User: The target is a J domain-containing protein from Pentapetalae, possibly a single domain of it: MGAGDYYKILKVNRNASDEELKRAYKRLAMKWHPDKNHQHQLVTKEEAEAKFKQVSEAYDVLSDPKKRQIYDFYGQYPLNSMKEKEEKGDGVVRVSNSEKVGVVERKLVCTLEELYKGCKKKLKISRTVHHEFGKLKTEEEVLKIDIKPGWKKGTKITFPGKGNQEAQASAPDDLIFVVDEKPHALFKRDGNDLVVTQKILLVEALVGKTLNLTTLDGRELRIQVTDVVKPKFVLVVPNEGMPISKELGKKGNLRIKFDVMFPSRLTTQQKYELKRILSNTDE

The starting design is an 88-residue minibinder: MEESEELSEEIYELENGNGARVVMRLFRYPDGQIMFQFIVFDLETGEKKEENVIILQLEQLETFKERAKELIKIVNEEIFEKMVKVLE

Predicted structure:
């Protein structure tokens, strides 16, 4: 079920009749109506409004014969569905409405250390469920998330049935969290790699230096810089990036960039010696 | 200490023209929760393209099976059924 596919949003086949589309629309619009009680799905009003907009938009396009014809022609690109062996519906037309999807999921903010090592988070949630006699009942629950090494921004975590419950539904809705990454003081994440900038002296850039870095898991990492550090030089330390997947046993790389600090002044003798030494290296 | 236990791991590659590797993992918590982790890797670059996690109580499994397939659009149904058998 793809978010950008109107037929999947309405849960009908591409050859659905106008009557099938209308029935699907009525059912889903009732389910996600903003004024309805969504306790069985534990979904915020904003999240329900987003889904209602998606359903309404899909029906607005598919219920109009001209719009549907245009959508069918331009929406032949494949959807991200791994059960389908799509021939060439790979020319997906991006309907502008699918681009307007706001954030309907809750964020789960994690540090790079947590995403590196894995961690356990406990989240206290409140959800409203329907009770007998038309009363709303607030239930509180602590949810546990076992964050695994290598998770990253955009990982979705779904708790089925931990959302609010609609008045006429037999079960609460789902609750969804999306991982977000907290900026780190030292490292920047670039996919599977970590990037750090190190300040070194000009003399160290020329003759070498041993760097000491504390990794995200607390190890002391000693790195020899033996080459001359030229402009834009990047030192790559294999397997010292973020975990890619524990089942693969792989990590990305640590990429070290250098900010070379020049002396503010040199004595005449220092200039003479540097000129003597460095003028002989280009031959 | 409440450590999750990995019960099952299934890995397969998709035959479509883009080339993807799918990793599915099943974990169990001491308190009866279970977690499905679903990861899609680009086969050429090895980069993680998509990661979805589903956390539920074991008693939810029977009512959830159809919805799990919808939530993880790229899951092979036979492989998913094989994986959940370990929960017997």
């Amino acid at each position: 079920m793809g978010a950008g596919d109107y037929y999947k949003i309405l849960k009908v086949n591409r050859n659905a009749s106008d009557e099938e589309l209308k029935r699907a629309y009525k059912r889903l619009a009732m389910k996600w109506h903003p004024d309805k009680n969504h306790q069985h799905q534990l979904v915020t009003k904003e999240e329900a409004e987003a889904k209602f907009k998606q359903v309404s938009e899909a029906y607005d396009v598919l219920s109009d014969p001209k719009k549907r014809q245009i959508y069918d022609f331009y929406g032949q690109y494949p959807l991200n569905s791994m059960k389908e062996k799509e021939e060439k519906g790979d020319g997906v037309v991006r309907v502008s409405n699918s681009e307007k999807v706001g954030v309907v999921e809750r964020k789960l903010v994690c540090t790079l250390e947590e995403l590196y090592k894995g961690c356990k988070k406990k989240l206290k949630i409140s959800r409203t469920v329907h009770h007998e006699f038309g009363k709303l009942k607030t239930e509180e629950e602590v949810l546990k998330i076992d964050i695994k090494p290598g998770w990253k921004k955009g990982t979705k975590i779904t708790f089925p049935g931990k959302g609010n419950q609609e008045a006429q539904a037999s079960a609460p809705d789902d609750l969804i969290f999306v991982v977000d990454e907290k900026p780190h003081a030292l490292f920047k994440r670039d996919g599977n790699d970590l990037v750090v900038t190190q300040k070194i002296l000009l003399v160290e850039a020329l003759v070498g230096k041993t760097l000491n870095l504390t990794t995200l898991d607390g190890r002391e990492l000693r790195i020899q810089v033996t080459d001359v550090v030229k402009p834009k030089f990047v030192l790559v330390v294999p397997n010292e990036g973020m975990p890619i997947s524990k089942e693969l046993g792989k990590k990305g790389n640590l990429r070290i960039k250098f900010d070379v600090m020049f002396p503010s002044r040199l004595t005449t003798q220092q200039k003479y010696e540097l000129k003597r030494i460095l003028s002989n290296t280009d031959e | 200490m409440e450590e999750s236990e990995e019960l099952s791991e299934e890995i397969y590659e998709l035959e479509n023209g883009n080339g993807a590797r799918v990793v599915m993992r099943l974990f169990r918590y001491p308190d009866g929760q279970i977690m499905f982790q679903f990861i899609v890797f680009d086969l050429e670059t090895g980069e993680k393209k998509e990661e979805n996690v589903i956390i539920l109580q074991l008693e939810q499994l029977e009512t959830f099976k159809e919805r799990a397939k919808e939530l993880i659009k790229i899951v092979n149904e036979e492989i998913f059924e094989k994986m959940v058998k370990v929960l017997e």

How does it sit?

Reply: Every structure and binding effect here is computed, not measured. The binder's fourth strand pairs, backbone to backbone, with target Lys156 and Thr158. Along that strand, Glu51 hydrogen-bonds to target Trp151 and Thr155, while Val53 and Ile55 cover a hydrophobic patch formed by target Ile145, Trp151, Ile157 and Phe159. Nearby, binder Phe27 rests against target Lys148. Throughout, residues numbered above 88 are the target's, and all swaps are in the binder.

User: Would you expect Gln60→Trp + Val75→Ala to loosen this binder's hold?

Reply: Yes, the predicted hold loosens greatly. Gln60, on the helix, hydrogen-bonds to the backbone of target Pro160, while loop residue Val75 has no stable partner. Bulky tryptophan may forfeit that bond, but the variant cannot be placed reliably. The start remains the working design.

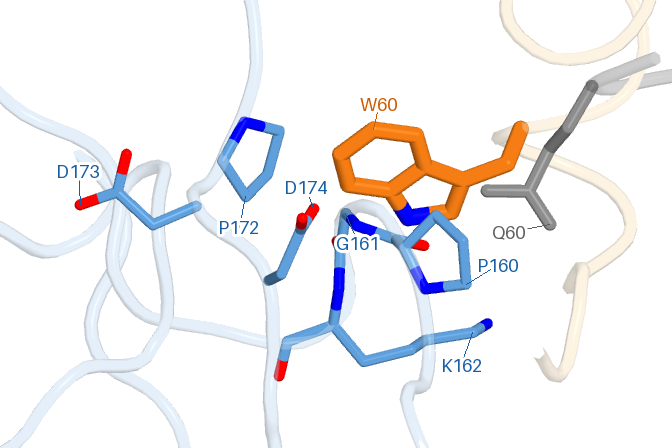
Gln60→Trp overlaid on the earlier pose near target Pro160 and Asp174, with the old side chain gray, the new orange and target residues blue. Only one of the repeated predictions is pictured each time, with dashes for its possible hydrogen bonds; the discussion ignores those that don't recur across predictions.

User: Would Glu9→Asp + Gly19→Trp + Glu51→Ser disrupt binding?

Reply: Yes, predicted binding is severely disrupted, leaving no trustworthy arrangement. Serine may be too short for Glu51's bonds to target Trp151 and Thr155. However, shortening the acid beside target Glu247 or replacing a flexible loop glycine could also contribute.

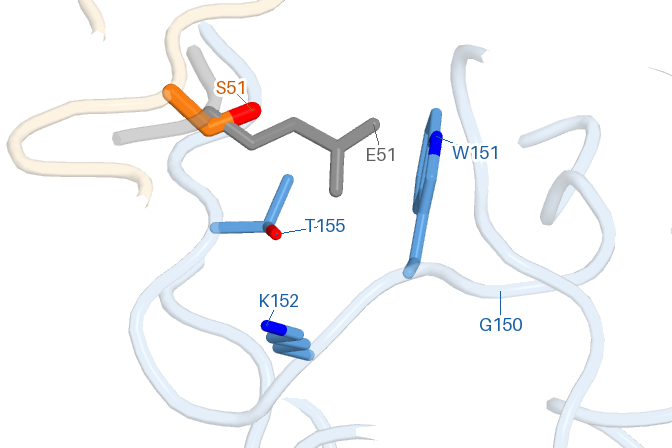
Glu51→Ser beside target Trp151, Lys152 and Thr155.

User: Up, down, or flat: binding after Glu9→Lys + Val53→Phe + Ile54→Gln?

Reply: Far down, in the prediction, and the binder's placement is uncertain. Lysine should suit target Glu247, but phenylalanine may crowd Val53's spot against Trp151 and Ile157, and polar glutamine may cover Pro160 less well than Ile54.

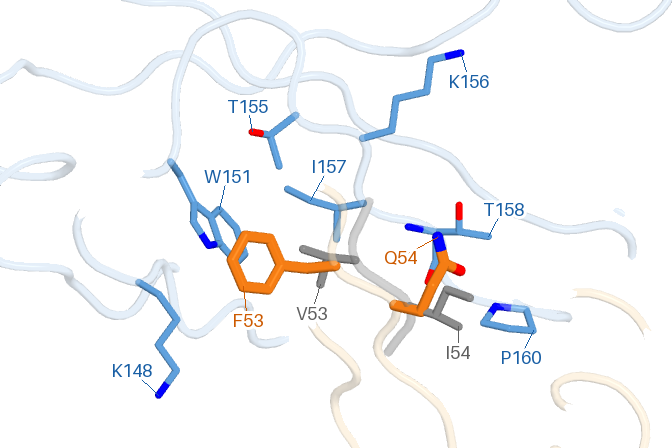
Val53→Phe + Ile54→Gln overlaid on the earlier pose near target Trp151, Ile157 and Pro160.

User: How would you describe the impact of Phe27→Tyr + Leu71→Lys on binding?

Reply: Positive, as modelled. Tyr27 keeps a ring against target Lys148, and Lys71, on the helix, grazes Asp174 as well as Thr158, perhaps adding charge attraction. Binder Glu6 gains a salt bridge to Lys246 as Glu3 loses its own to Lys120. Neither swap can be credited alone, and both enter the working design.

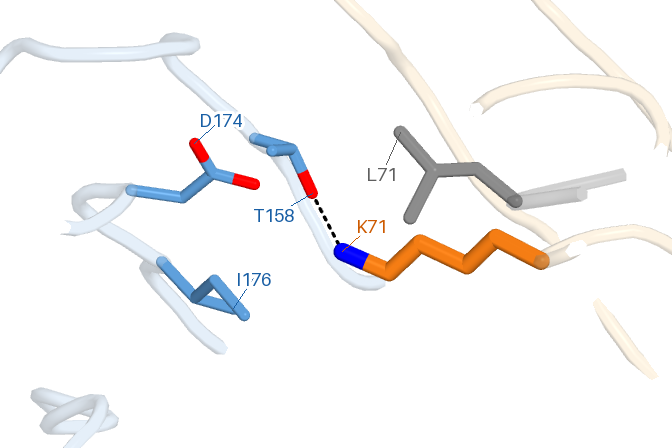
Leu71→Lys near target Thr158, Asp174 and Ile176.

User: Would you expect Glu6→Gln + Arg25→Gln + Ile54→Ser to loosen the hold?

Reply: Yes, the computed hold loosens, and the binder shifts. Position 6 trades its salt bridge with target Lys246 for a hydrogen bond, Gln25 only brushes that lysine, and Ser54 gives up the packing against Pro160. The smaller side chain at 54 plausibly buries less surface.

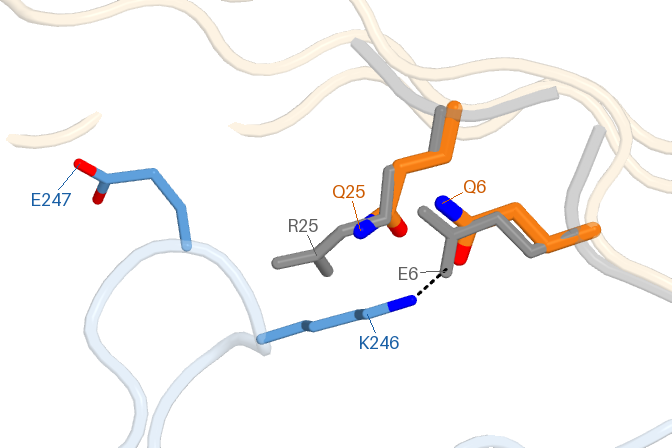
Glu6→Gln + Arg25→Gln near target Lys246 and Glu247.

User: Would Glu3→Asn + Tyr27→Gln disrupt binding?

Reply: Yes, predicted binding weakens. Gln27 hydrogen-bonds to target Lys148 instead of lying against it, suggesting that a ring better suits the lysine's long hydrocarbon stem. Loop position 3 stays peripheral, though its neighbour Ser4 loses its bonds to target Asp146.

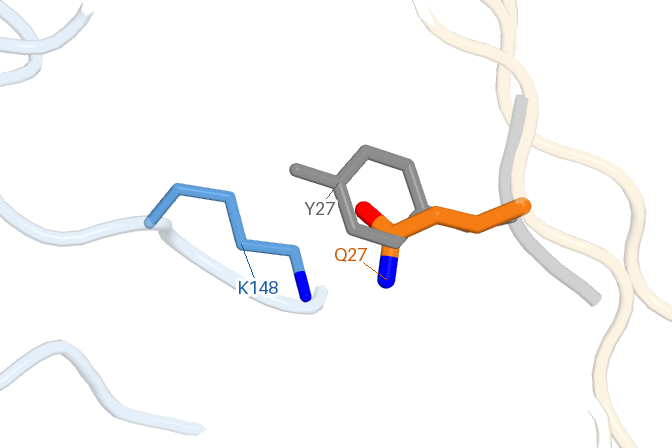
Tyr27→Gln beside target Lys148.

User: Up, down, or flat: binding after Asp31→Gln + Glu51→His?

Reply: Sharply down, as computed. Yet His51 keeps the contacts with target Thr155 and Lys156 and adds packing against Trp151, while loop position 31 still skims Lys144. Binder Tyr29 and Lys48 lose hydrogen bonds to the target's backbone, but the contacts don't explain so large a drop.

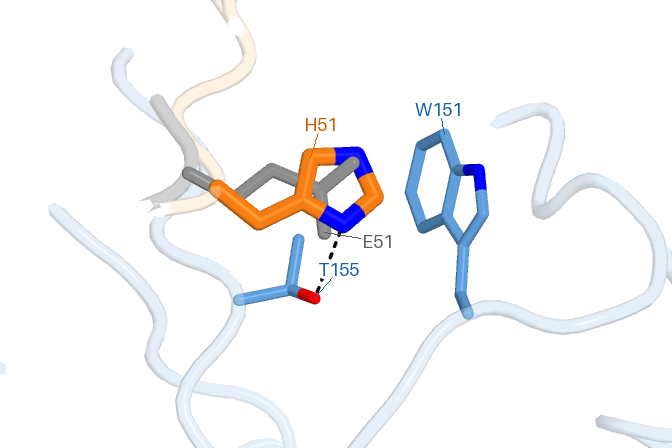
Glu51→His near target Trp151 and Thr155, with the old binder overlaid on the new pose.

User: How would you describe the impact of Gln37→Tyr + Glu51→Ser?

Reply: Strongly negative, by prediction, with no dependable pose. Serine may lose Glu51's grip on target Thr155, and tyrosine may be too large where Gln37, on the third strand, just reaches Trp151.

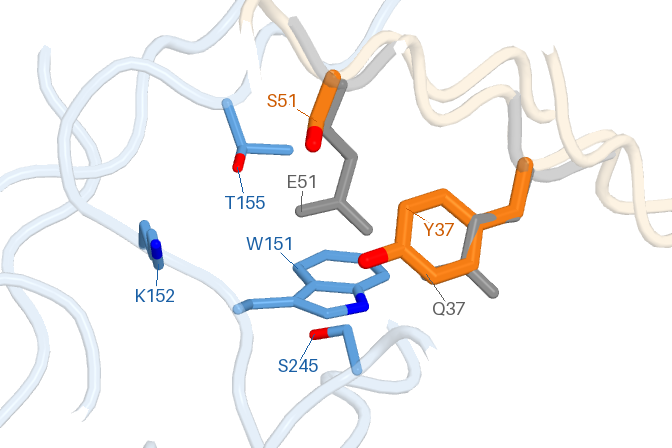
Gln37→Tyr + Glu51→Ser near target Trp151, Thr155 and Ser245.

User: Would you expect Ile54→Asn + Ile55→Asn to loosen the hold?

Reply: Yes, the modelled hold loosens drastically, and no clear placement emerges. Ile54 covers target Pro160, and Ile55 meets Ile145, Ile157 and Phe159. Asparagine probably fits poorly because it must shed water against side chains that offer no hydrogen bonds in return.

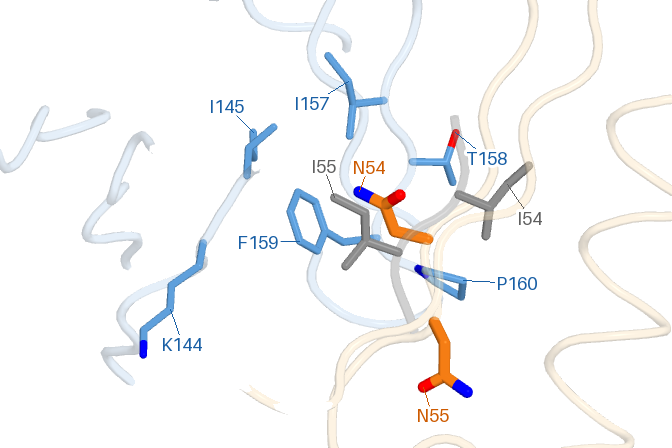
Ile54→Asn + Ile55→Asn overlaid on the earlier pose near target Ile145, Ile157, Phe159 and Pro160.

User: Would Asp31→Ser + Glu51→Pro disrupt binding?

Reply: Yes, severe disruption is predicted, with the pose unresolved. Asp31 has little contact to lose, whereas Glu51 pairs with the backbone of target Lys156. Proline lacks an amide hydrogen and distorts strands, so it may break that pairing.

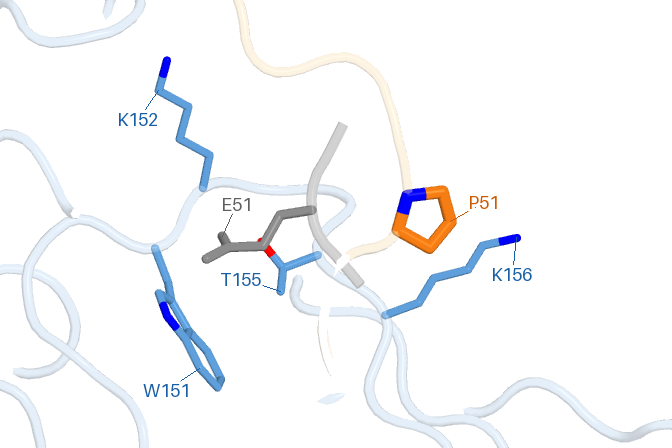
Glu51→Pro near target Trp151, Thr155 and Lys156.

User: Up, down, or flat: binding after Glu9→Asp + Ile55→Val?

Reply: Down, as modelled. Val55 keeps the backbone pairing and touches target Phe159 but, being a carbon smaller, no longer reaches Ile145 or Ile157. Asp9 also sits near the like-charged target Glu247, where the working design's Glu9 makes no lasting contact. Either could hurt.

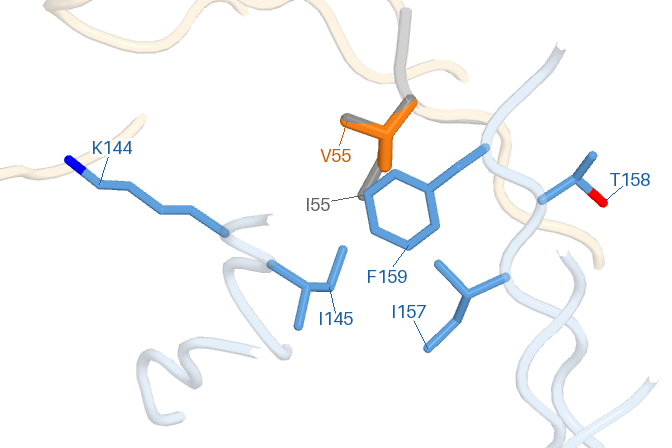
Ile55→Val near target Ile145, Ile157 and Phe159.

User: How would you describe the impact of Glu51→Tyr + Val53→Tyr?

Reply: Heavily negative, in the prediction, and the new contacts cannot be read reliably. Glu51 and Val53 lie on the same face of their strand, against target Thr155, Trp151 and Ile157, where large rings may not fit.

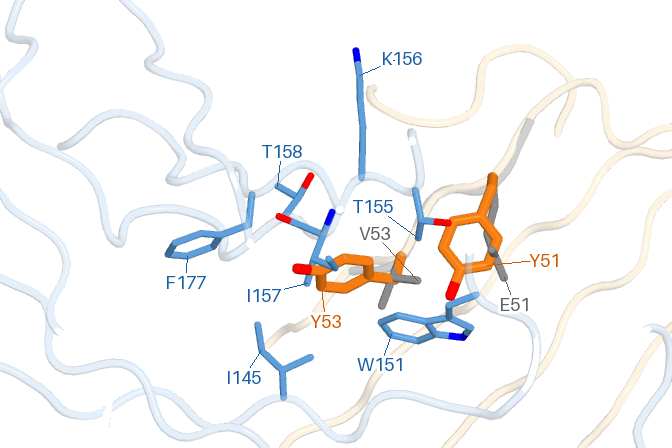
Glu51→Tyr + Val53→Tyr overlaid on the earlier pose near target Trp151, Thr155 and Ile157.

User: Would you expect Ser4→Ala + Ile55→Val to loosen the hold?

Reply: Yes, it is expected to loosen. Alanine lacks the hydroxyl that links loop residue Ser4 to target Asp146 and Lys148, and Val55 again falls short of Ile145 and Ile157. The repeat suggests that valine underfills this patch, though neither design isolates it.

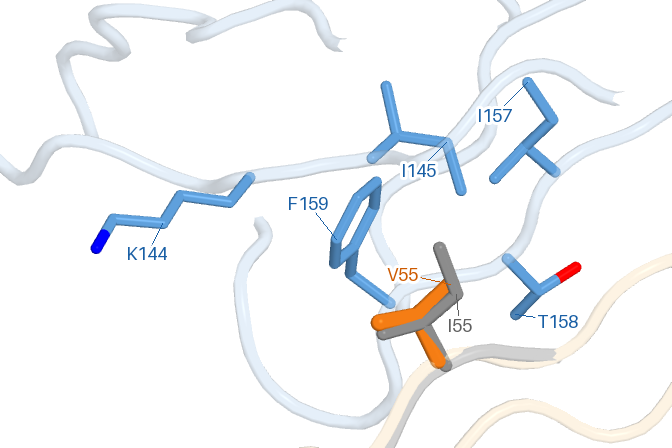
Ile55→Val beside target Ile145, Ile157 and Phe159.

User: Would Glu6→Leu + Phe41→Ile + Lys48→Val disrupt binding?

Reply: No, predicted binding is enhanced. Ile41, on the third strand, settles against target Lys246, whereas Phe41 has no regular partner, and binder Arg25 now bonds to the backbone of Ser245 and Lys246. Leu6 gives up the salt bridge to Lys246, and Val48 the contacts with Gly150 and Lys152. A closer fit to the target's Lys246 loop may outweigh those losses. All three swaps join the working design.

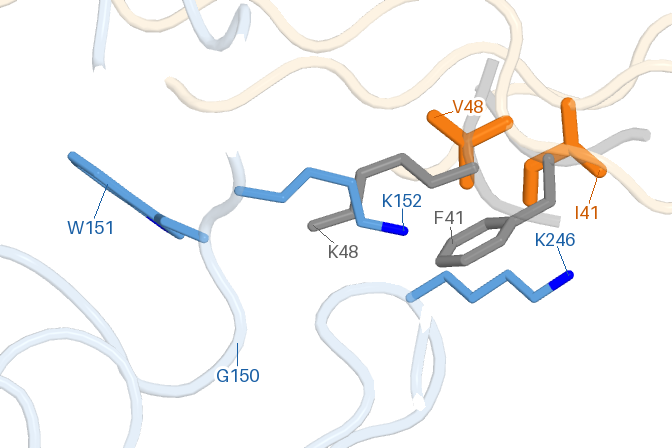
Phe41→Ile + Lys48→Val near target Gly150, Lys152 and Lys246.

User: Up, down, or flat: binding after Ile54→Tyr + Ile55→Phe?

Reply: Up, as computed. Phe55 retains isoleucine's contacts and extends to target Asp146 and Trp151, while Tyr54 leans on Thr158 instead of Pro160. Binder Tyr29 gains a hydrogen bond to Asp146 as Ser4 lets go of it. Fuller coverage of the hydrophobic patch is a plausible cause, but the swaps come together, and both are carried forward.

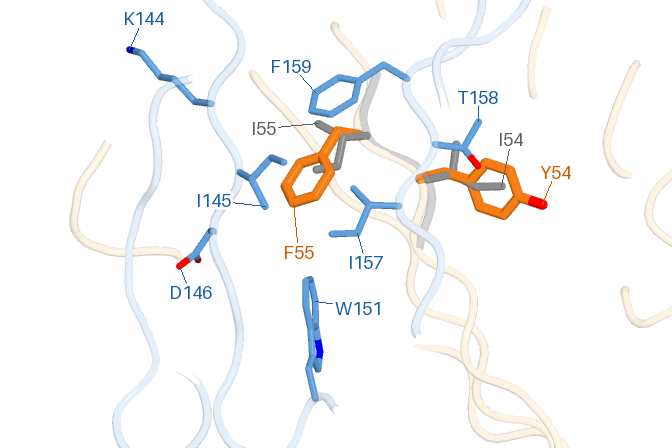
Ile54→Tyr + Ile55→Phe near target Ile145, Trp151, Thr158 and Phe159.

User: How would you describe the impact of Met1→Asp + Met35→Tyr + Val53→Tyr?

Reply: Strongly negative, as modelled. Asp1 loses methionine's packing against target Lys120 and Lys144. Tyr35 bonds to Lys148 but leaves Trp151, and binder Tyr27 comes off Lys148. Tyr53 actually gains contacts, with Trp151 and Thr155, so the added bulk may come at its neighbours' expense. The working design stays as it is.

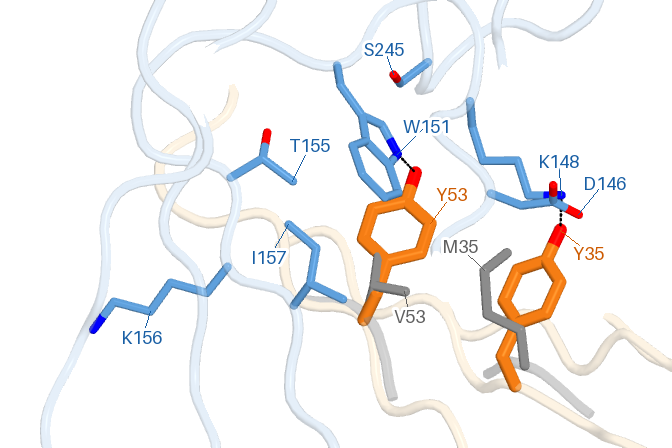
Met35→Tyr + Val53→Tyr near target Lys148, Trp151 and Thr155.

User: Which design is best overall?

Reply: The one carrying Glu6→Leu + Phe27→Tyr + Phe41→Ile + Lys48→Val + Ile54→Tyr + Ile55→Phe + Leu71→Lys. It is predicted to bind far better than the start, with a confidently modelled interface.

Its sequence is: MEESELLSEEIYELENGNGARVVMRLYRYPDGQIMFQFIVIDLETGEVKEENVYFLQLEQLETFKERAKEKIKIVNEEIFEKMVKVLE

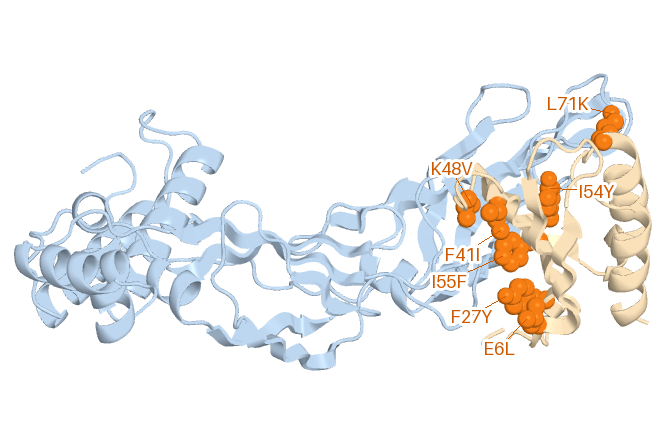
The whole final complex, with the target pale blue, the binder pale orange and side chains that differ from the start as orange spheres.

User: What does this target want from a binder?

Reply: The predictions favor a strand paired with target Lys156 and Thr158. It carries glutamate at 51 to bond with Trp151, compact valine at 53, a large side chain such as tyrosine at 54, and phenylalanine at 55 to fill the hydrophobic patch.

Around that strand, they favor an aromatic ring at 27 and methionine at 35 against target Lys148, with binder Arg25 and Ile41 engaging the Lys246 loop. Polar links complete the rim: binder Ser4 to Lys148, Gln60 to the Pro160 backbone, and Arg67 to Asp174.

Because the swaps come in groups, each preference is an inference. On that footing, the predictions argue against replacing Glu51, putting rings at 53, using small or amide-bearing side chains at 54 and 55, or trading the ring at 27 for a hydrogen bond.